Engineer: The surface this nanobody covers pairs an acidic loop with a patch of aromatic side chains. It belongs to a cold shock domain-containing protein from Actinomycetes.

The target sequence, possibly a single domain, is: MVQATVRQWDEDEGWGIIDSEETPGGCWANFSMIEMPGYRFLTAGDSVILEWEAGEQDGFDYVAVRITPSPETSKG

The starting nanobody is: QVQLQESGGGLVQPGGSLRLSCIASGRTSSILLMGWFRQVPGKERTFVSGIFWKKGRTYYVNSVKGRFTISRDRAKNTVYLQMNSLKPEDTAVYYCAAFEKRTREWYWGQGTQVTVSS

Computed backbone of the complex, before any changes:
């Protein structure tokens, strides 16, 4: 599990890309991987804790297993 | 607000099939996604399947992939869950859910019991 930052998020399709030092090139994620009550959408620039695995998805070499938003991830 | 009305639950033998339906009414114009969660007594609700309303992108929890199919009828504001090859571990109360983009709130149905046993 690593500290990571959301690069971009597609709200209309429920997926996005997360950046971390351990996932060069980016990590693919979808909304069902976000571990939080109620709120399952991210915003570019959000800070999250990322659990990832190697795997190919949409041209990315890493796929999220679990994403936990930090209490300080809101961007107004 | 959004109101959700579920139907289609019941008792079925292992290997059987059920189809759940959920009709959304009220202020439905900004629904971002609809889907299904399930809950076993004493445990929290868990995601089963969802469909993003605009483009129809679908997602499933791994344990139901290949067995369950979510679909929508936009004209009727209705989401369906076709559940095939049912297993005893699929036994739960199934809740329809909708997420509304404007309010950023989840709305929930009353729940429908699905029981898979011999």
């Amino acid at each position: 599990m690593v500290q990571a930052t959301v690069r971009q998020w597609d709200e209309d399709e429920g997926w996005g890309i997360i950046d971390s030092e351990e996932t060069p090139g980016g990590c693919w994620a979808n909304f069902s991987m976000i571990e939080m009550p109620g709120y399952r959408f991210l915003t570019a620039g959000d800070s999250v804790i990322l659990e990832w695995e190697a795997g190919e998805q949409d041209g990315f070499d890493y796929v999220a297993v679990r994403i936990t938003p930090s209490p300080e991830t809101s961007k107004g | 607000q959004v109101q959700l009305q579920e139907s289609g639950g019941g008792l079925v033998q292992p290997g059987g099939s059920l189809r759940l339906s959920c009709i959304a009414s009220g202020r439905t114009s900004s629904i971002l996604l609809m889907g299904w969660f399930r809950q076993v007594p004493g445990k929290e609700r868990t995601f089963v399947s969802g469909i993003f309303w605009k483009k129809g992108r679908t997602y499933y929890v791994n344990s139901v992939k290949g067995r369950f199919t979510i679909s929508r009828d936009r004209a009727k504001n209705t989401v369906y869950l076709q559940m095939n090859s049912l297993k005893p571990e699929d036994t739960a109360v199934y809740y329809c859910a909708a997420f509304e983009k404007r309010t950023r709130e989840w709305y929930w149905g009353q729940g429908t019991q699905v029981t898979v046993s011999s």

How do they meet?

Analyst: The structures are predictions, and every binding outcome is computed from their interfaces rather than measured. Numbering runs sequentially along each chain, with no antibody scheme. The binder's CDR2 faces the target's acidic Asp12 and Glu13, CDR1 rests on target Phe31 and Phe41, and CDR3 reaches target Glu11, Tyr39 and Phe41.

Engineer: With the start as the running best, what does the mutation Y59N do?

Analyst: Binder Tyr59, in CDR2, hydrogen-bonds to the backbone of target Glu13 and packs against Glu13, Asn30 and Phe31. Asparagine brings a large predicted loss, with no reliable placement on the target. It is probably too short to supply both the bond and the packing.

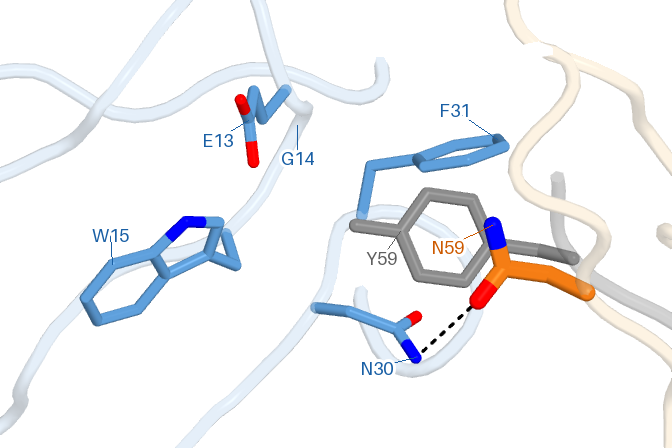
Y59N beside target Glu13, Asn30 and Phe31, with the old side chain gray, the new one orange and target residues blue. Throughout, dashed lines are the polar contacts of just the one model drawn; the text goes by what most predictions agree on, which may be fewer bonds.

Engineer: What about Y59L with W106F?

Analyst: This replaces the same tyrosine along with CDR3's Trp106, which only grazes target Gly38 and Tyr39. The variant ranks far lower, and its position is uncertain. Leucine cannot make the tyrosine's hydrogen bond, a plausible cause, though either mutation could contribute.

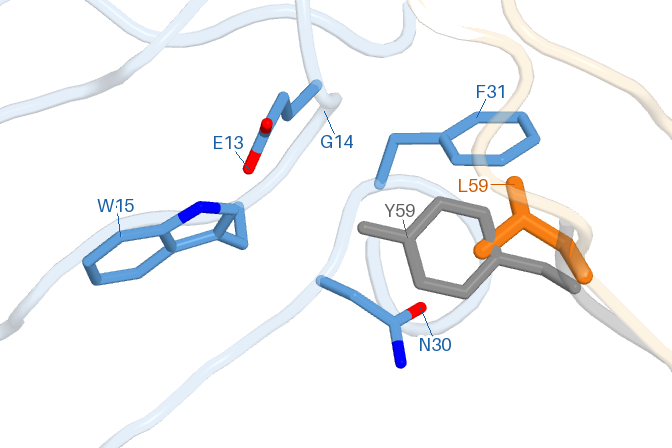
Y59L laid onto the earlier design's pose, near target Glu13, Asn30 and Phe31.

Engineer: And S29F with W106V?

Analyst: Ser29, in CDR1, has no lasting target contact, while Trp106 brushes target Gly38 and Tyr39. The pair gives a predicted gain and becomes the running best. Binder Phe29 makes no steady contact either, but Val106 settles against Gly38 and Tyr39, suggesting that a compact side chain fits this loop better. Binder Leu32 gains target Tyr39, and target Phe41 trades binder Leu32, Leu33 and Phe52 for Arg104. Neither mutation can take the credit alone.

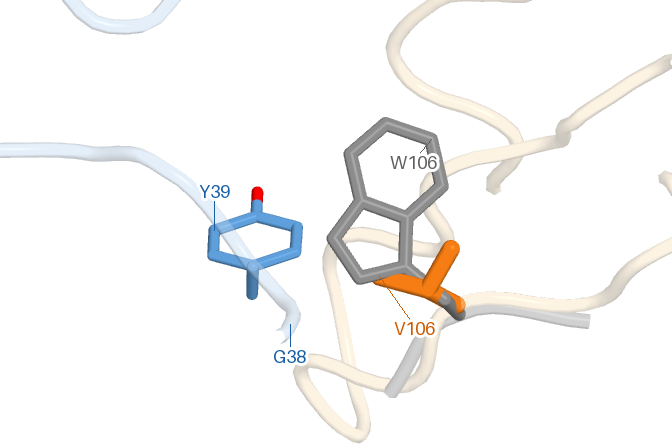
W106V beside target Gly38 and Tyr39.

Engineer: Carrying both forward, how do R57D and R104N fare?

Analyst: CDR2's Arg57 forms a salt bridge with target Glu13, and CDR3's Arg104 lies against target Tyr39 and Phe41. This variant is predicted to bind much more weakly, and no dependable complex emerges. Aspartate may repel Glu13, and asparagine may lack the reach to cover the rings, but their effects cannot be separated.

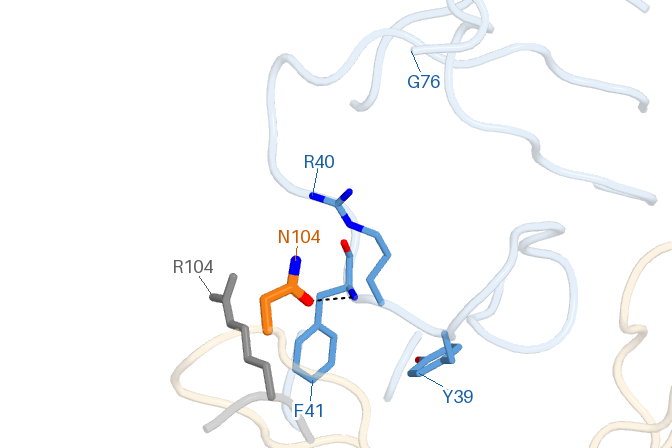
R104N with target Tyr39, Arg40 and Phe41.

Engineer: Suppose L32M comes with Y59H.

Analyst: CDR1's Leu32 touches target Glu11 and Tyr39, and binder Tyr59 now reaches target Trp28 as well as its original partners. The predicted loss is large. Methionine keeps the leucine's contacts. Histidine keeps the backbone bond and adds one to target Asn30, but stops packing against Glu13 and Trp28. An extra hydrogen bond may not repay that packing, although methionine could share the blame.

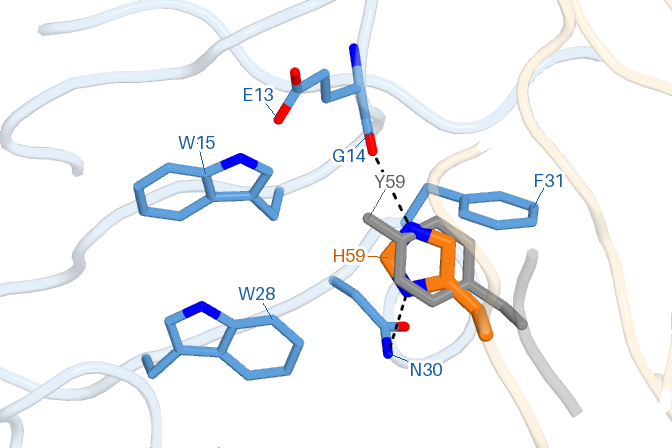
Y59H among target Glu13, Trp28, Asn30 and Phe31.

Engineer: What happens with F99Q alone?

Analyst: Phe99, in CDR3, rests against target Tyr39 and Arg40. The variant ranks lower. Glutamine only skims target Tyr39 and Phe41, and binder Leu32 and Arg104 lose their packing against Tyr39 too. The ring seems to support a cluster of contacts around that tyrosine, which a flexible polar side chain maintains poorly.

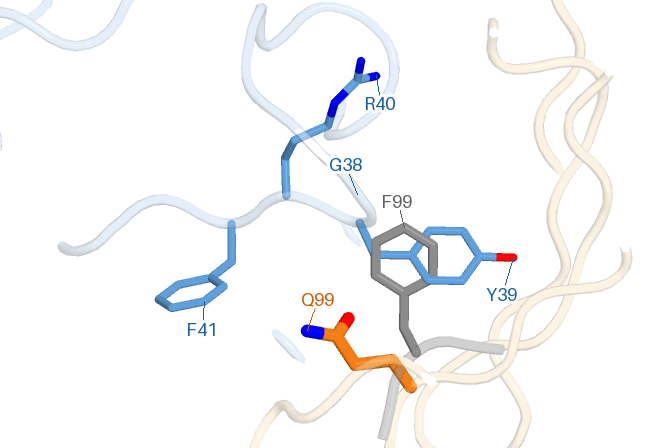
F99Q near target Tyr39, Arg40 and Phe41.

Engineer: How does Y59G compare with the running best?

Analyst: It removes the side chain that bonds to target Glu13 and covers Trp28, Asn30 and Phe31. The result is a predicted loss, though milder than with the earlier changes here. Glycine has only glancing contact with target Asn30, Phe31 and Ser32, and the nanobody shifts. Binder Leu33, Phe37 and Phe47 pick up target Tyr39, Gly38 and Arg40 respectively, while some contacts with target Glu11, Asp12 and Phe31 disappear. That repositioning may partly offset the missing ring.

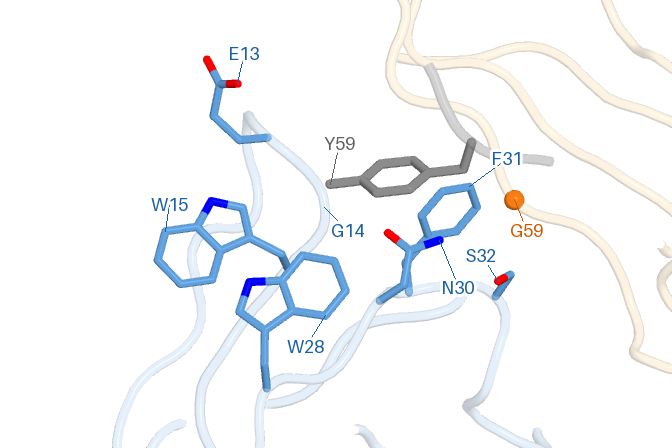
Y59G with target Glu13, Asn30, Phe31 and Ser32.

Engineer: Take F52Y together with R104F.

Analyst: CDR2's Phe52 sits against target Asp12, Glu13, Gly14 and Phe31, and binder Arg104 against target Tyr39 and Phe41. Predicted binding is far weaker, without a trustworthy pose. The added hydroxyl might crowd the loop, or removing a positive charge might hurt near an acidic surface. The pair leaves that open.

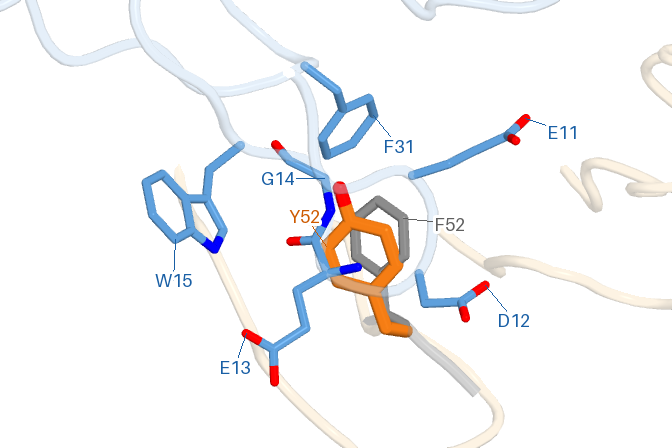
F52Y superimposed on the earlier design's pose, beside target Asp12, Glu13, Gly14 and Phe31.

Engineer: What does Y59E give?

Analyst: Binder Tyr59 donates a hydrogen bond to the target's Glu13 backbone and lies against Trp28, Asn30 and Phe31. Glutamate ranks far lower, and the nanobody cannot be placed with confidence. The likely trouble is a negative charge beside an acidic loop, on top of losing the ring.

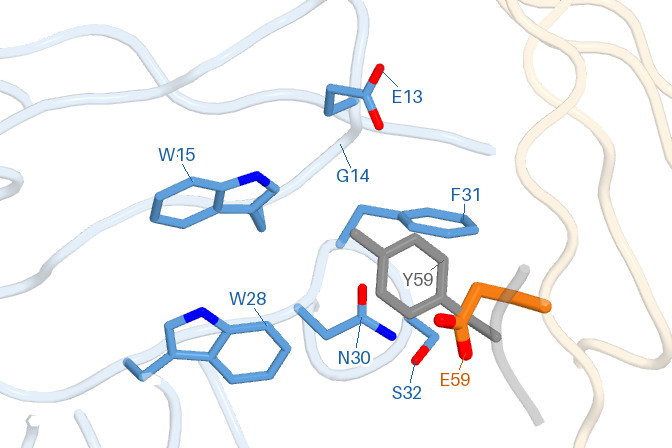
Y59E near target Glu13, Trp28, Asn30 and Phe31.

Engineer: And F99Y?

Analyst: This adds a hydroxyl to the CDR3 ring lying against target Tyr39 and Arg40. The variant is predicted to bind more tightly and takes over as the running best. Tyr99 keeps both partners and also reaches target Phe31, although binder Lys54 loses its salt bridge to target Asp12. Preserving the ring while extending its reach probably helps it span the aromatic patch.

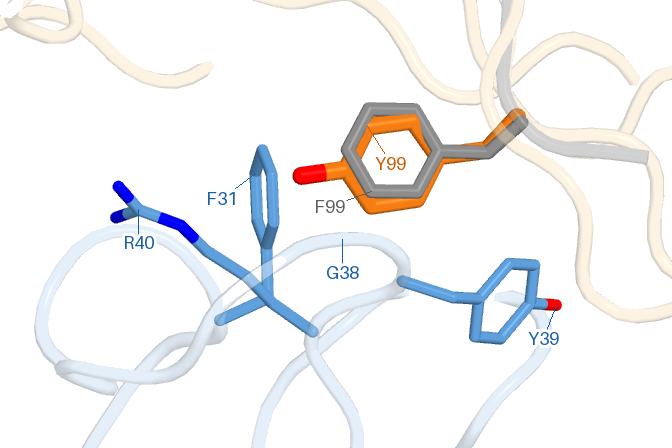
F99Y among target Phe31, Tyr39 and Arg40.

Engineer: With Tyr99 kept, what about F52E?

Analyst: Binder Phe52 contacts target Phe31 and the stretch from Asp12 to Gly14. A large predicted loss follows, leaving no credible binding arrangement. Glutamate presumably gives up aromatic packing while bringing its charge close to the target's own carboxylates.

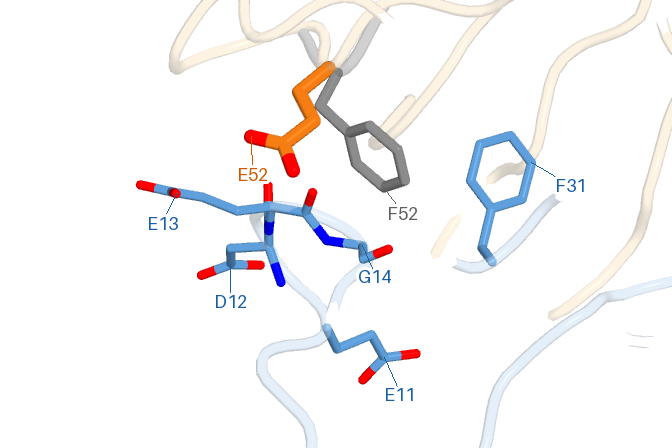
F52E laid onto the earlier design's pose, with target Asp12, Glu13, Gly14 and Phe31.

Engineer: How about L32S plus K101R?

Analyst: Binder Leu32 packs against target Glu11 and Tyr39, while CDR3's Lys101 touches Glu11 and pairs with target Asp12. The combination ranks far lower. The new serine merely brushes target Phe41, whereas arginine bridges to both Glu11 and Asp12. Binder Lys54 regains its salt bridge, but Lys55 loses its bridge to target Glu13, Arg57 its bridge to target Asp58, and Tyr59 its packing against target Trp28. The new charge pairs apparently cannot cover these losses, though neither mutation is isolated.

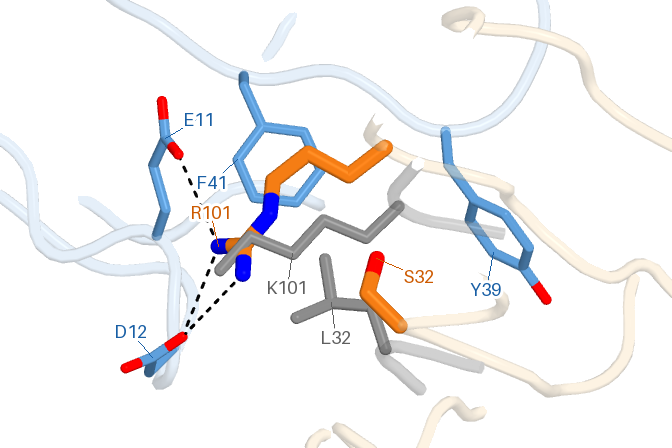
K101R and L32S with target Glu11, Asp12, Tyr39 and Phe41.

Engineer: What comes of T58I?

Analyst: Binder Thr58, in CDR2, makes no persistent contact with the target. Isoleucine yields a predicted gain, so this is the new running best. It has no steady target partner either, and the contacts don't explain the result. An indirect effect on its neighbours, binder Arg57 and Tyr59, is only a guess.

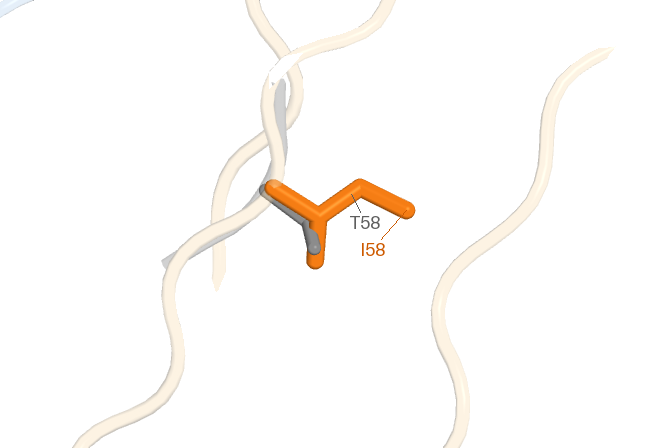
T58I, with no target residue close enough to be drawn.

Engineer: Building on that, what do E100L and V106Y do?

Analyst: Both lie in CDR3, where Glu100 grazes target Tyr39 and Val106 fits against target Gly38 and Tyr39. Together they cause a large predicted loss. Leucine has no stable contact, and the new tyrosine only skims target Phe31, Gly38 and Arg40. Binder Tyr99 swaps target Phe31 for Phe41, and binder Leu32 leaves target Tyr39. Bulk at position 106 may be awkward, consistent with tryptophan's light contact there, but E100L could also matter.

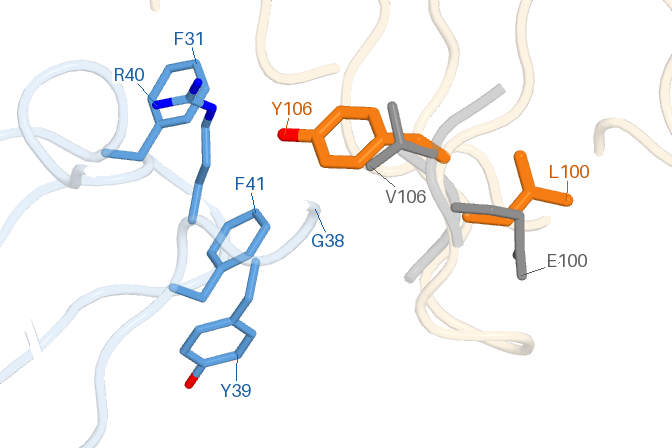
V106Y and E100L near target Phe31, Gly38, Tyr39 and Arg40.

Engineer: Where does Y59S land?

Analyst: In the running best, Tyr59 bonds to the backbone of target Glu13 and covers Gly14, Trp28, Asn30 and Phe31. Serine ranks far lower and gives no convincing pose. It retains a hydroxyl, but probably cannot put it in the same place or replace the ring's surface.

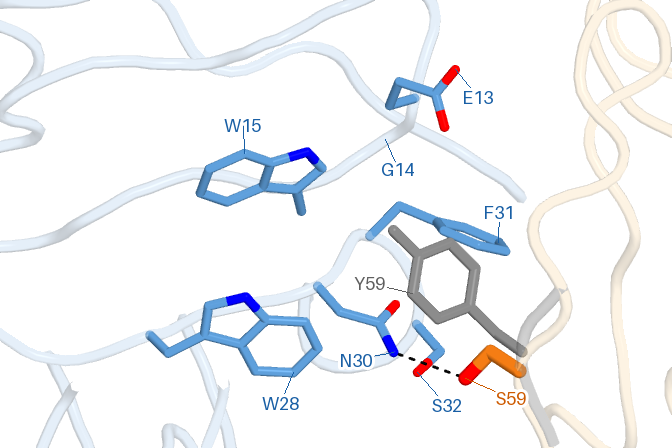
Y59S beside target Glu13, Gly14, Trp28, Asn30 and Phe31.

Engineer: And R57Y?

Analyst: Binder Arg57 lies along target Glu13 and forms salt bridges with it and target Asp58. The variant is predicted to bind more weakly. Tyrosine still touches Glu13 but cannot pair charges. Binder Tyr59 gains packing against Glu13 while losing target Trp28 and Phe31, and Val106 leaves target Gly38. A positive charge seems the better match between these acids.

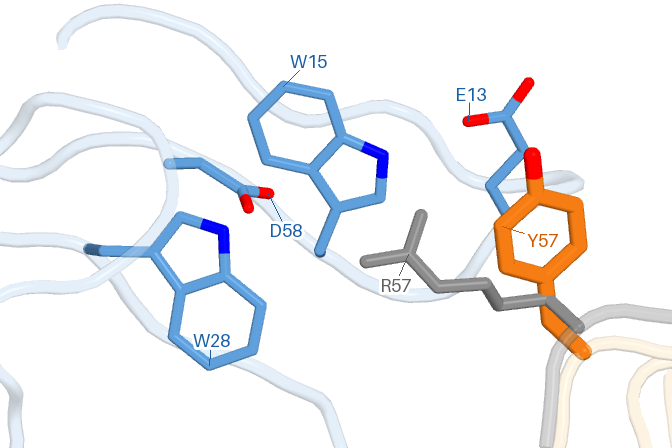
R57Y with target Glu13, Trp15, Trp28 and Asp58.

Engineer: What is the effect of F52M?

Analyst: The binder's ring here meets target Asp12, Glu13, Gly14 and Phe31. Replacing it produces a large predicted loss. Methionine keeps all those partners except Asp12. Binder Tyr59 loses target Gly14, and the salt bridge to target Glu11 passes from binder Arg104 to Lys101. Hydrophobicity alone looks insufficient, and the site probably favors a flat, rigid, nonpolar ring.

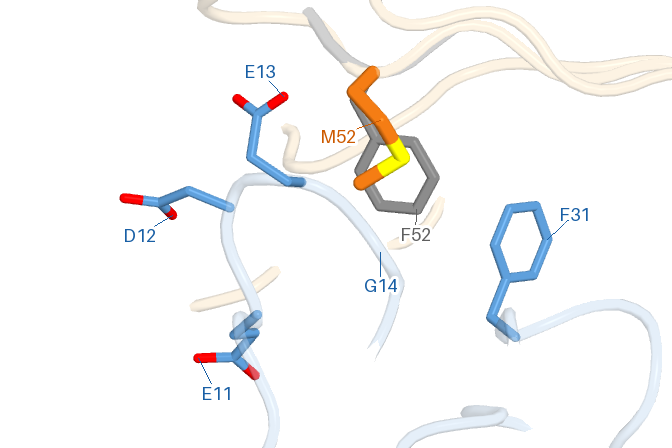
F52M beside target Asp12, Glu13, Gly14 and Phe31.

Engineer: How does L33I fare?

Analyst: CDR1's Leu33 rests on target Phe31. Its isomer ranks far lower. Isoleucine keeps Phe31 and adds target Tyr39, but binder Leu32 loses Tyr39, and binder Tyr59 loses target Gly14 and Trp28. Branching closer to the backbone may disturb how the surrounding side chains sit.

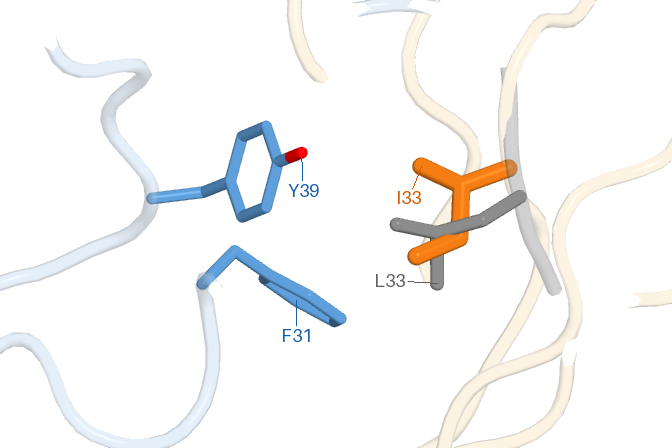
L33I with target Phe31 and Tyr39.

Engineer: What about L33M with Y99D?

Analyst: Binder Leu33 and Tyr99 both touch target Phe31, and Tyr99 also covers target Tyr39 and Arg40. This variant is predicted to bind much more weakly. Methionine holds Phe31, but aspartate retains only Tyr39. Framework Phe37 picks up target Arg40, while binder Tyr59 loses target Gly14. The missing ring is a likely contributor, as with F99Q, though methionine's share is unknown.

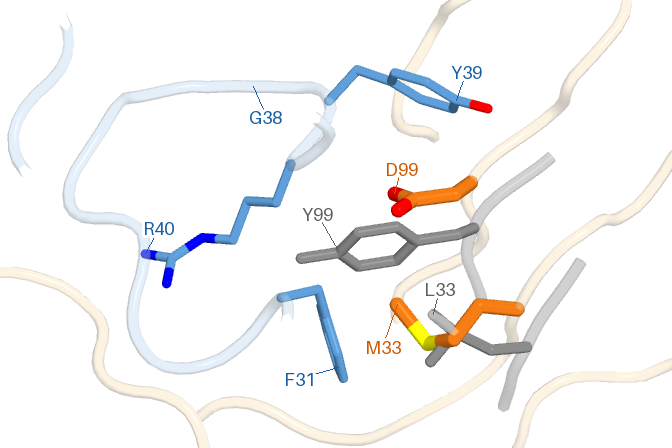
Y99D and L33M near target Phe31, Tyr39 and Arg40.

Engineer: Which design is best overall?

Analyst: The one carrying S29F, T58I, F99Y and W106V. It ranks far higher than the start, and its interface is predicted with confidence.

Its sequence is: QVQLQESGGGLVQPGGSLRLSCIASGRTFSILLMGWFRQVPGKERTFVSGIFWKKGRIYYVNSVKGRFTISRDRAKNTVYLQMNSLKPEDTAVYYCAAYEKRTREVYWGQGTQVTVSS

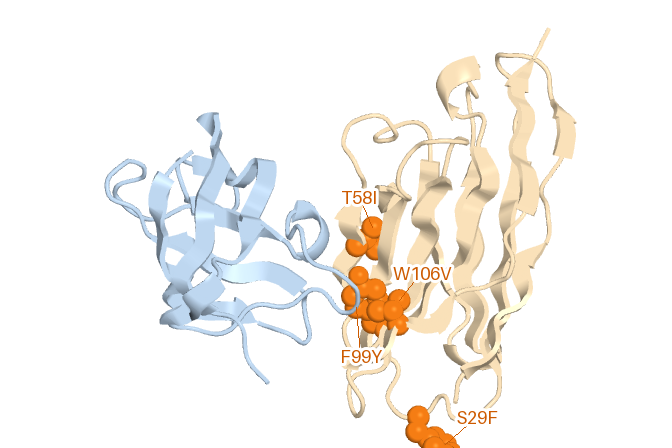
The whole final complex, with the target pale blue, the binder pale orange and side chains that differ from the start as orange spheres.

Engineer: So what does this target want from a binder?

Analyst: The predictions favor closely fitted aromatic rings around target Phe31. On the binder, that means phenylalanine at 52 against the acidic loop, tyrosine at 59 for packing and its bond to the target's Glu13 backbone, and tyrosine at 99 reaching target Tyr39 and Arg40. Binder Leu32, Leu33, framework Phe47 and a compact Val106 complete the packing.

Positive side chains meet the target's acids. In the final model, binder Lys54 and Lys101 pair with Asp12, Lys55 with Glu13, Arg57 with Glu13 and Asp58, and Arg104 with Glu11. Isoleucine is favored at binder position 58 for reasons the contacts leave unclear, while Phe29's own contribution is unknown.

The predictions argue against acidic side chains facing the acidic loop, removing the rings at 52, 59 or 99, isoleucine at 33 and, more tentatively, bulk at 106. They favor preserving the fitted packing over trading it for an extra hydrogen bond or salt bridge.